Designing a minibinder against a Big-1 domain-containing protein

The target is a Big-1 domain-containing protein from Pseudomonadota.

Target sequence: MSYVSPENSKILYGSKPQVLADGTHAAVIKIRLRDHWNRPVSGRQTEIIADVPTAQITQPGPTDNEGLALAYVRSTVPGPVNVTARVLPIGQVIA

Starting minibinder: DEPYKEREVNAKPKGALSPEEREEVKRIVKAAKKKMEKLSEKERKALEKEVDKKFAKMEEEALKNGNGPMTLTFQIPHAAPSSQ

In silico complex, binder last:
């Protein structure tokens, strides 16, 4: 089980410059977790938390063999949404 | 319309370890990689396991001291759906 490195881990945004706040289109968030050896961290759960209640979040599954997971964020209110990806302790899942 | 070009988001990382501890992690990893150049695969895996265990203990102590788990914080823009 590996330490997740803040320096080697990233968030990738897979949407066009903006995503419509229509409650239908989702911002695609790719979470990439790497360890201190810069190797993928698989099987690790993250939790996506938004600063507004109007954000509609599809939580990611655990990271795959490449250390990747996908989450989706929709909104019905225009404007920026502040989002935090919290890396859960080893073995913890979202209920 | 699926052909996305992925963009790295300017996420603000926060971890349980202090900046000084994160630098120490980097030094230990670098030294271990250098040692591994002269090790068998079995010996290399054993060293990796020792280092991983050391860092897990460091993080566990940091969490006990009230530091939060690792997070990445960023913004997602959303556009108004109707334009006239």
């Amino acid at each position: 089980m590996s330490y997740v490195s803040p320096e080697n881990s990233k968030i990738l945004y897979g949407s066009k410059p903006q995503v419509l706040a229509d409650g239908t289109h989702a911002a695609v968030i790719k979470i990439r977790l790497r360890d201190h050896w810069n190797r993928p961290v698989s099987g690790r759960q993250t939790e996506i938390i938004a600063d507004v209640p109007t954000a509609q979040i599809t939580q990611p599954g655990p990271t795959d063999n490449e250390g990747l997971a996908l989450a989706y964020v929709r909104s019905t209110v225009p404007g920026p949404v502040n989002v935090t990806a919290r890396v859960l302790p080893i073995g913890q899942v979202i209920a | 319309d699926e052909p996305y070009k992925e963009r790295e988001v300017n996420a603000k990382p926060k971890g349980a370890l202090s900046p000084e501890e994160r630098e120490e992690v980097k030094r230990i990893v670098k030294a271990a990689k250098k040692k591994m150049e002269k090790l068998s695969e079995k010996e290399r895996k054993a060293l990796e396991k020792e280092v991983d265990k050391k860092f897990a203990k460091m993080e566990e102590e940091a969490l006990k001291n009230g530091n939060g788990p690792m997070t990445l914080t960023f913004q997602i823009p959303h556009a108004a759906p109707s334009s006239q």

Every structure and every effect on binding described here was predicted by computation, and none was measured.

The first candidate, E48F/H78E, was predicted to be neutral, so the starting design remained the parent. In the binder's second helix, F48 gave up the glutamate's salt bridge to target R39 but lay against both that residue and W37. In the binder's tail, H78 had touched target A21, R74, S75 and V81 and made a backbone hydrogen bond to G79, whereas E78 only rested on G79 and P80. Either these exchanges mattered little or their effects cancelled.

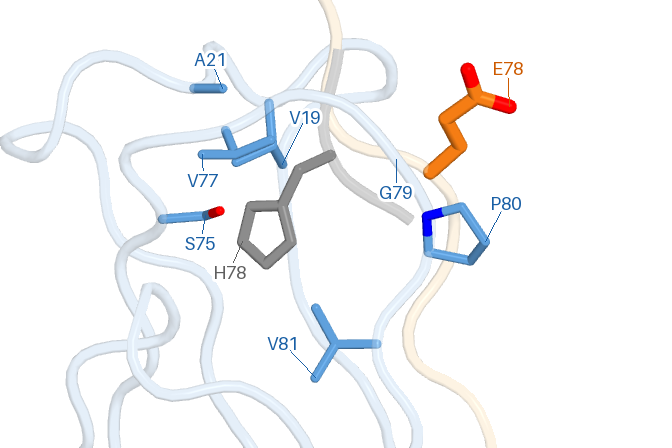
H78E near target S75, G79 and P80, with the old side chain in gray, the new one in orange and target residues in blue. Dashes in these pictures mark polar contacts in a single prediction; the text follows the consensus of the predictions, so the two can differ.

L72M, in the binder's third strand, was predicted to be harmless but brought no gain, and it was set aside. Like leucine, methionine lay against target S9, K10 and I11 and kept the backbone hydrogen bond to A85. The site seemed to accept either hydrophobic side chain.

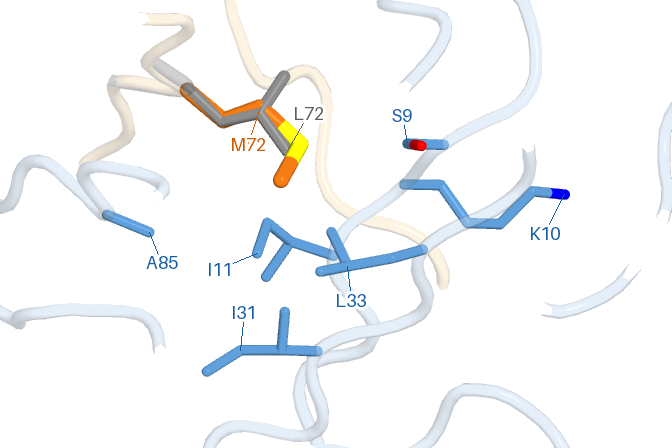
L72M beside target S9, K10, I11 and A85.

With F55V the modelled interface improved, and this candidate became the parent. Phenylalanine in the binder's second helix had contacted target H36, while valine touched both H36 and Y3. The smaller side chain may have let the helix settle more closely against these two rings.

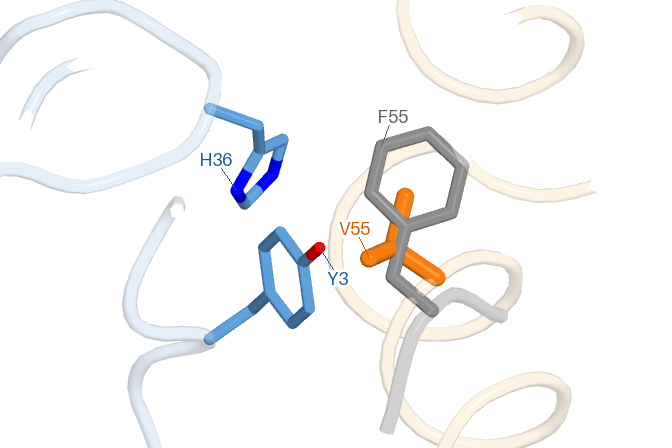
F55V with target Y3 and H36.

L72M/H78Q scored above the parent and replaced it. Binder M72 again preserved the leucine's contacts. Q78 in the tail stayed against target S75 and G79, but lost the histidine's contact with A21 and R74 and its backbone bond to G79. Nearby, binder I76 traded target I29 for V81. The earlier neutral result for L72M points toward the glutamine, although H78Q was never tested alone and the contacts offer no clear reason for the gain.

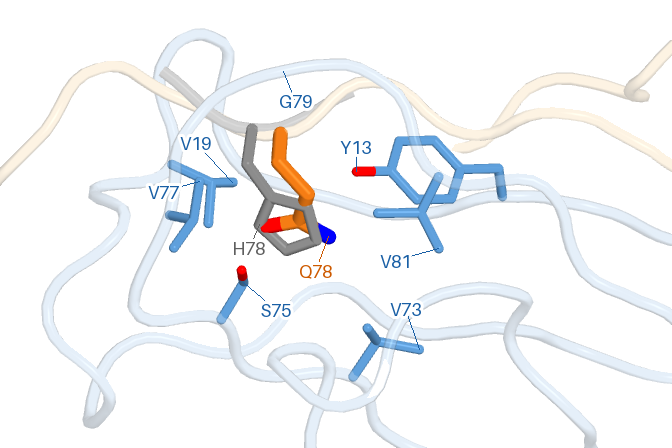
H78Q near target S75, V77 and G79.

The predicted effect of E6A/E8K/M70Q was strongly negative, and the parent was kept. E6 and E8, in the binder's first strand, had formed salt bridges with target K30 and K10, respectively. A6 hardly reached the target, and K8 found no lasting partner. In the loop before the third strand, Q70 kept the backbone bond to target V87 and hydrogen-bonded to the backbone of V4, but lost the methionine's packing against S5, P6 and V87. Lost charge pairing and lost hydrophobic contact could both have contributed.

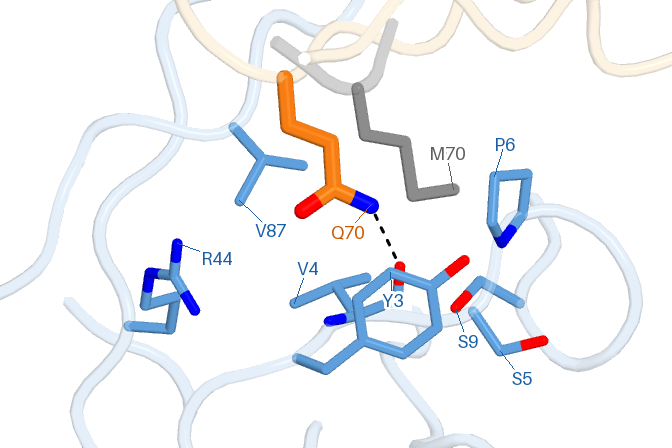
M70Q among target V4, S5, P6 and V87.

R7T left the modelled interface essentially unchanged and was not adopted. This residue of the binder's first strand held target Y13 through a hydrogen bond between backbones, which threonine made just as arginine had. Such a bond asks little of the side chain.

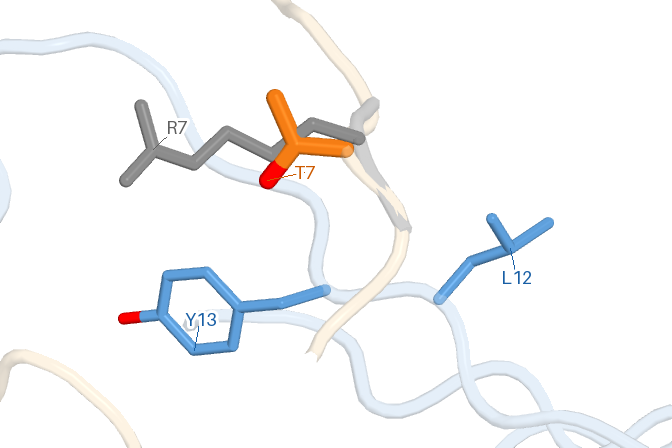
R7T alongside target L12 and Y13.

Under R22H the modelled interface deteriorated sharply, and the change was discarded. From the binder's first helix, arginine had lain against target P6 and E7 and formed a salt bridge with E7. Histidine only brushed target Y3 and E7. Being shorter and mostly uncharged, it probably could supply neither the reach nor the charge that this acidic site favored.

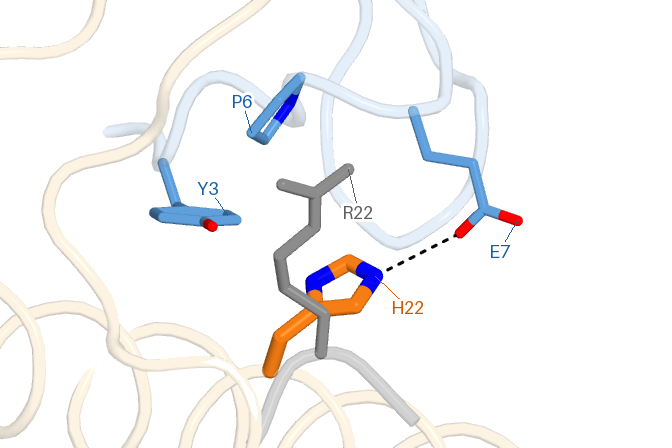
R22H with target Y3, P6 and E7.

E2D/E8Q scored far below the parent and was dropped. Binder Q8 touched target K10 and L12, but a neutral amide could not maintain the salt bridge to K10. Near the binder's N terminus, E2 had rested on target P17, whereas D2 paired with K30. Binder E6 lost its own bridge to that lysine, and binder K5 lost its backbone bond to target S15. The new charge pair apparently did not make up for this disruption, though neither change can be blamed alone.

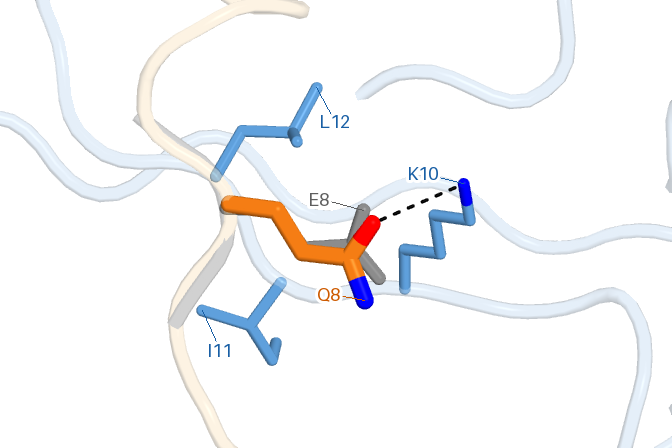
E8Q beside target K10, I11 and L12.

K5L was predicted to be harmful, so the parent stood. Lysine in the binder's first strand had made a backbone hydrogen bond with target S15, while leucine merely grazed Y13, G14 and S15. Binder E2 also came away from target P17. A side chain can influence where its backbone lies, and leucine may have loosened this end of the strand.

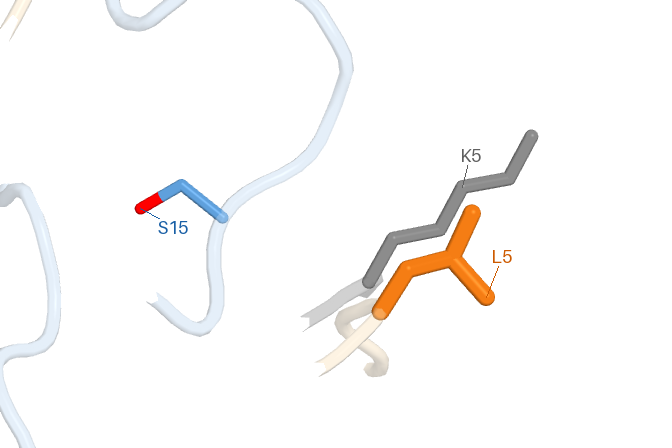
K5L next to target S15.

F74L also scored below the parent and was not kept. Phenylalanine in the binder's third strand had nestled against target I11, I29 and V83. Leucine retained I11, V83 and the backbone bond to V83, but touched L12 in place of I29. Binder V9 meanwhile lost both its packing and its backbone bond with target I11. The larger ring probably filled this hydrophobic site better and helped hold the binder's first strand in position.

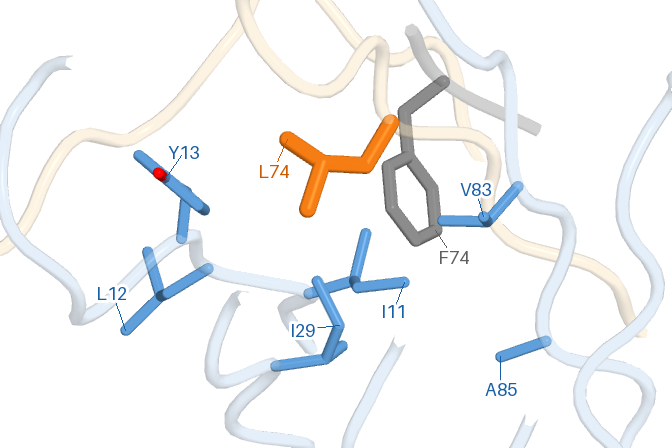
F74L among target I11, L12, I29 and V83.

E6R/E8Y/A80K was predicted to be deleterious and was rejected. Binder R6 and Y8 made only faint contact with the target strand around Y13, and the salt bridges to target K30 and K10 disappeared. In the tail, K80 made its backbone bond to target V19, where alanine had bonded to A21. The result fits a preference for acids opposite the target's lysines, although the tail change was not separated from the others.

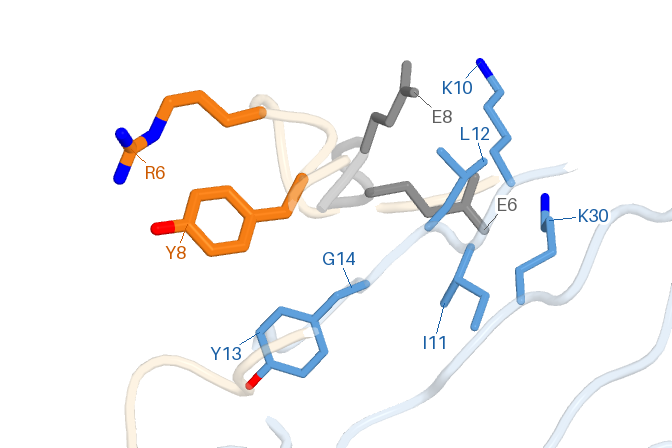
E8Y and E6R near target K10, L12, Y13 and K30.

D52Q/P69V/Q78E had a strongly negative predicted effect, and the parent was retained. The binder could no longer be placed on the target with confidence, so no new contacts could be read. In the parent, D52 in the second helix had hydrogen-bonded to target H36 and W37, loop residue P69 had skimmed R86 and V87, and Q78 had touched S75 and G79. Glutamate at binder position 78 had been tolerated in the first candidate, which casts suspicion on the other changes without settling the cause.

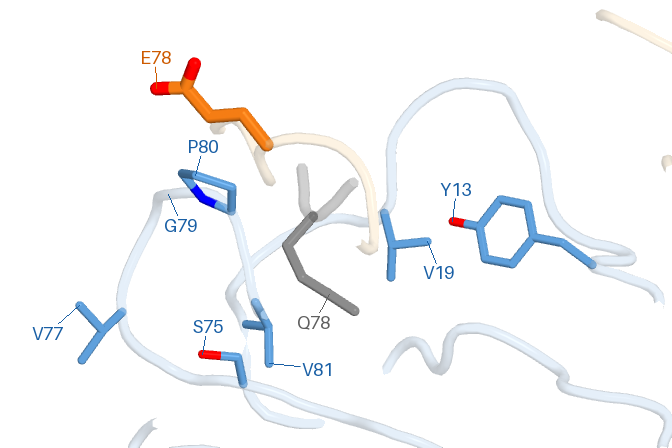
Q78E with target S75, G79 and P80.

I76A was predicted to be very harmful and went no further. Isoleucine in the binder's third strand had sat against target Y13, V73, V81 and V83. Alanine preserved the backbone bond to V81 but none of that packing. Strand pairing alone was apparently insufficient here, because a methyl group could not fill the hydrophobic site.

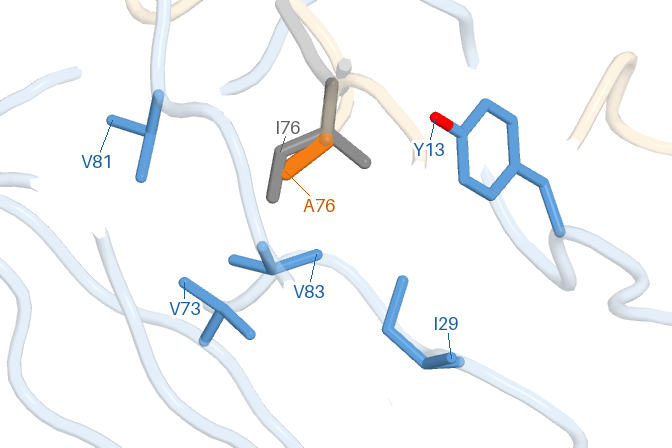
I76A among target Y13, V73, V81 and V83.

R7Q was predicted to be neutral, leaving the parent in place. Glutamine kept the binder's backbone bond to target Y13, as arginine and threonine had. That such different side chains performed alike suggests that this position worked mainly through its backbone.

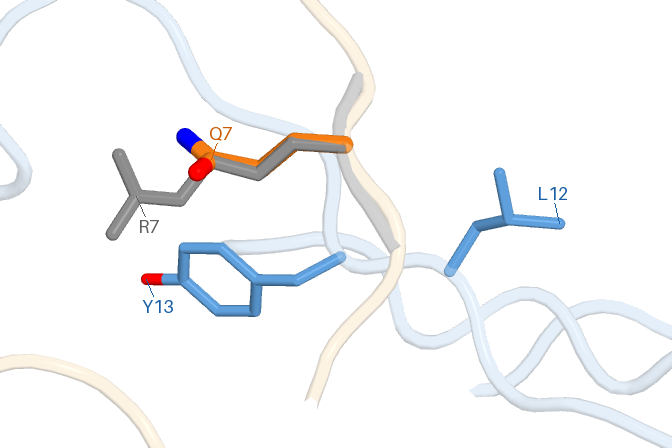
R7Q alongside target L12 and Y13.

K26A/E48K scored about level with the parent and was not carried forward. K26 in the binder's first helix had only just reached target E7, so alanine had little to lose. Binder K48 still lay against target W37, but put a positive charge near R39 in place of a salt bridge. Together with the first candidate, this suggests that the bridge was dispensable. Glutamate, phenylalanine and lysine all preserved the contact with W37.

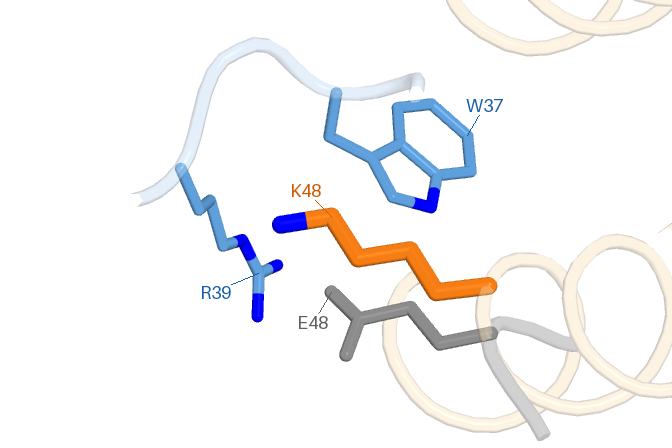
E48K with target W37 and R39.

R7T/K33R/M70L was predicted to be beneficial and became the new parent. Binder T7 kept the backbone bond to target Y13. In the first helix, R33 lay against target W37 as lysine had, and added a hydrogen bond to its backbone. Binder L70 no longer touched target S5, but kept V4, P6, V87 and the backbone bond to V87. Since R7T alone had been neutral, the gain plausibly came from the new hydrogen bond, the fit of leucine against a nonpolar patch, or both.

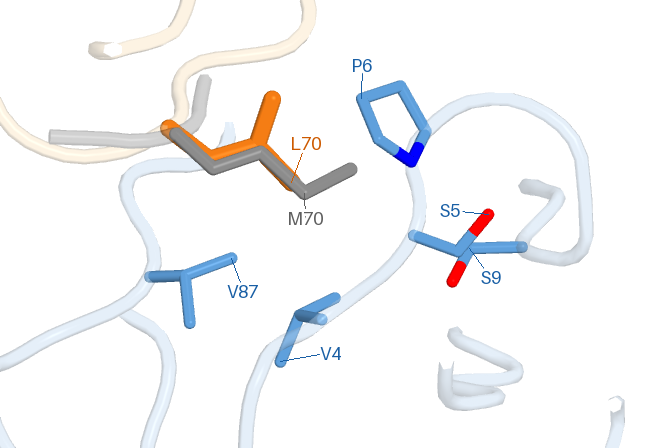
M70L among target V4, P6 and V87.

With E2D/L17K/A79E the modelled interface deteriorated greatly, and the parent was kept. Binder D2 lost the glutamate's contact with target P17, and K17, in the loop before the first helix, lost the leucine's contact with target Y3. In the tail, E79 gained backbone bonds to target V19 and A21 and touched L20, where alanine had made only slight contact. Those gains seemingly could not offset the losses. As in the other candidate carrying E2D, binder K5 lost its bond to target S15, but the individual effects remain unresolved.

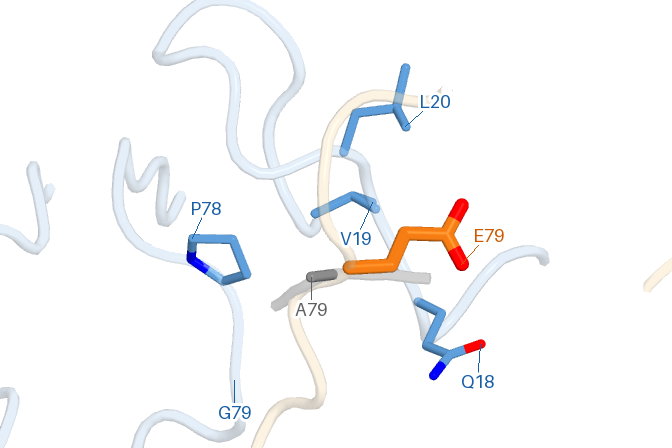
A79E near target Q18, V19 and L20.

The predicted effect of K49A was negligible, and it was not adopted. Neither lysine nor alanine at this position in the binder's second helix made lasting contact with the target, which probably explains the indifference.

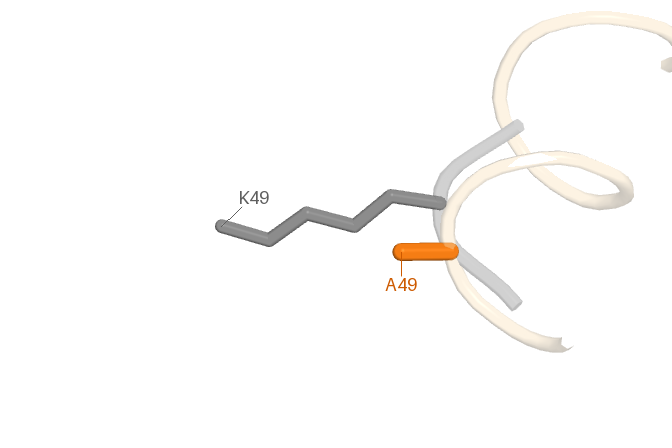
K49A, with no target residue close enough to be drawn.

The best design overall therefore carried R7T/K33R/F55V/M70L/L72M/H78Q. It scored far above the starting design, and its interface was predicted with confidence.

Final minibinder: DEPYKETEVNAKPKGALSPEEREEVKRIVKAARKKMEKLSEKERKALEKEVDKKVAKMEEEALKNGNGPLTMTFQIPQAAPSSQ

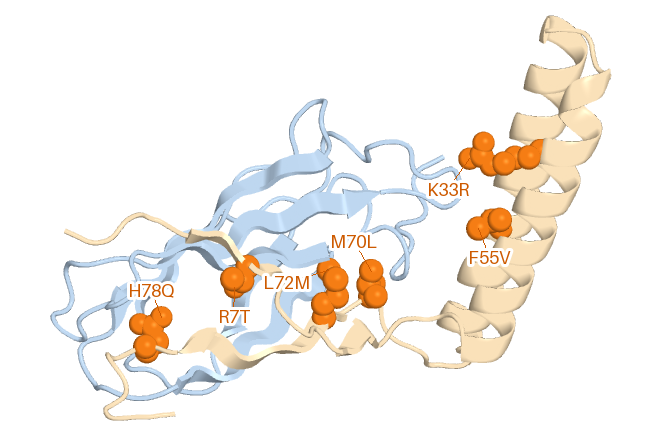
The final complex, with the target in pale blue, the binder in pale orange and the side chains that differ from the start as orange spheres.

For this target, the predictions favor a binder that pairs its backbone along two stretches, I11 to S15 and V81 to V87, and fills the hydrophobic surface between them. The clearest preferences are for a large aromatic at binder position 74, against target I11, I29 and V83, and a bulky aliphatic at 76, against target Y13, V73, V81 and V83. Leucine or methionine suits binder positions 70 and 72. The predictions also favor a long, positive side chain at binder position 22, opposite target E7, and lysine over leucine at 5. Acids at binder positions 6 and 8, facing target K30 and K10, appear preferable, though that evidence comes from combined changes.

Around target Y3, H36 and W37, the predictions favor a compact valine over phenylalanine at binder position 55. Binder L17, R33 and D52 also contact this region in the best design and, like Q78 in the tail, seem worth keeping, although none was tested in isolation. Binder positions 7, 26, 48 and 49 appear tolerant. The predictions argue against shrinking the hydrophobic side chains at 74 and 76, removing the charges that face target E7, K10 and K30, or loosening the binder's first strand from the target.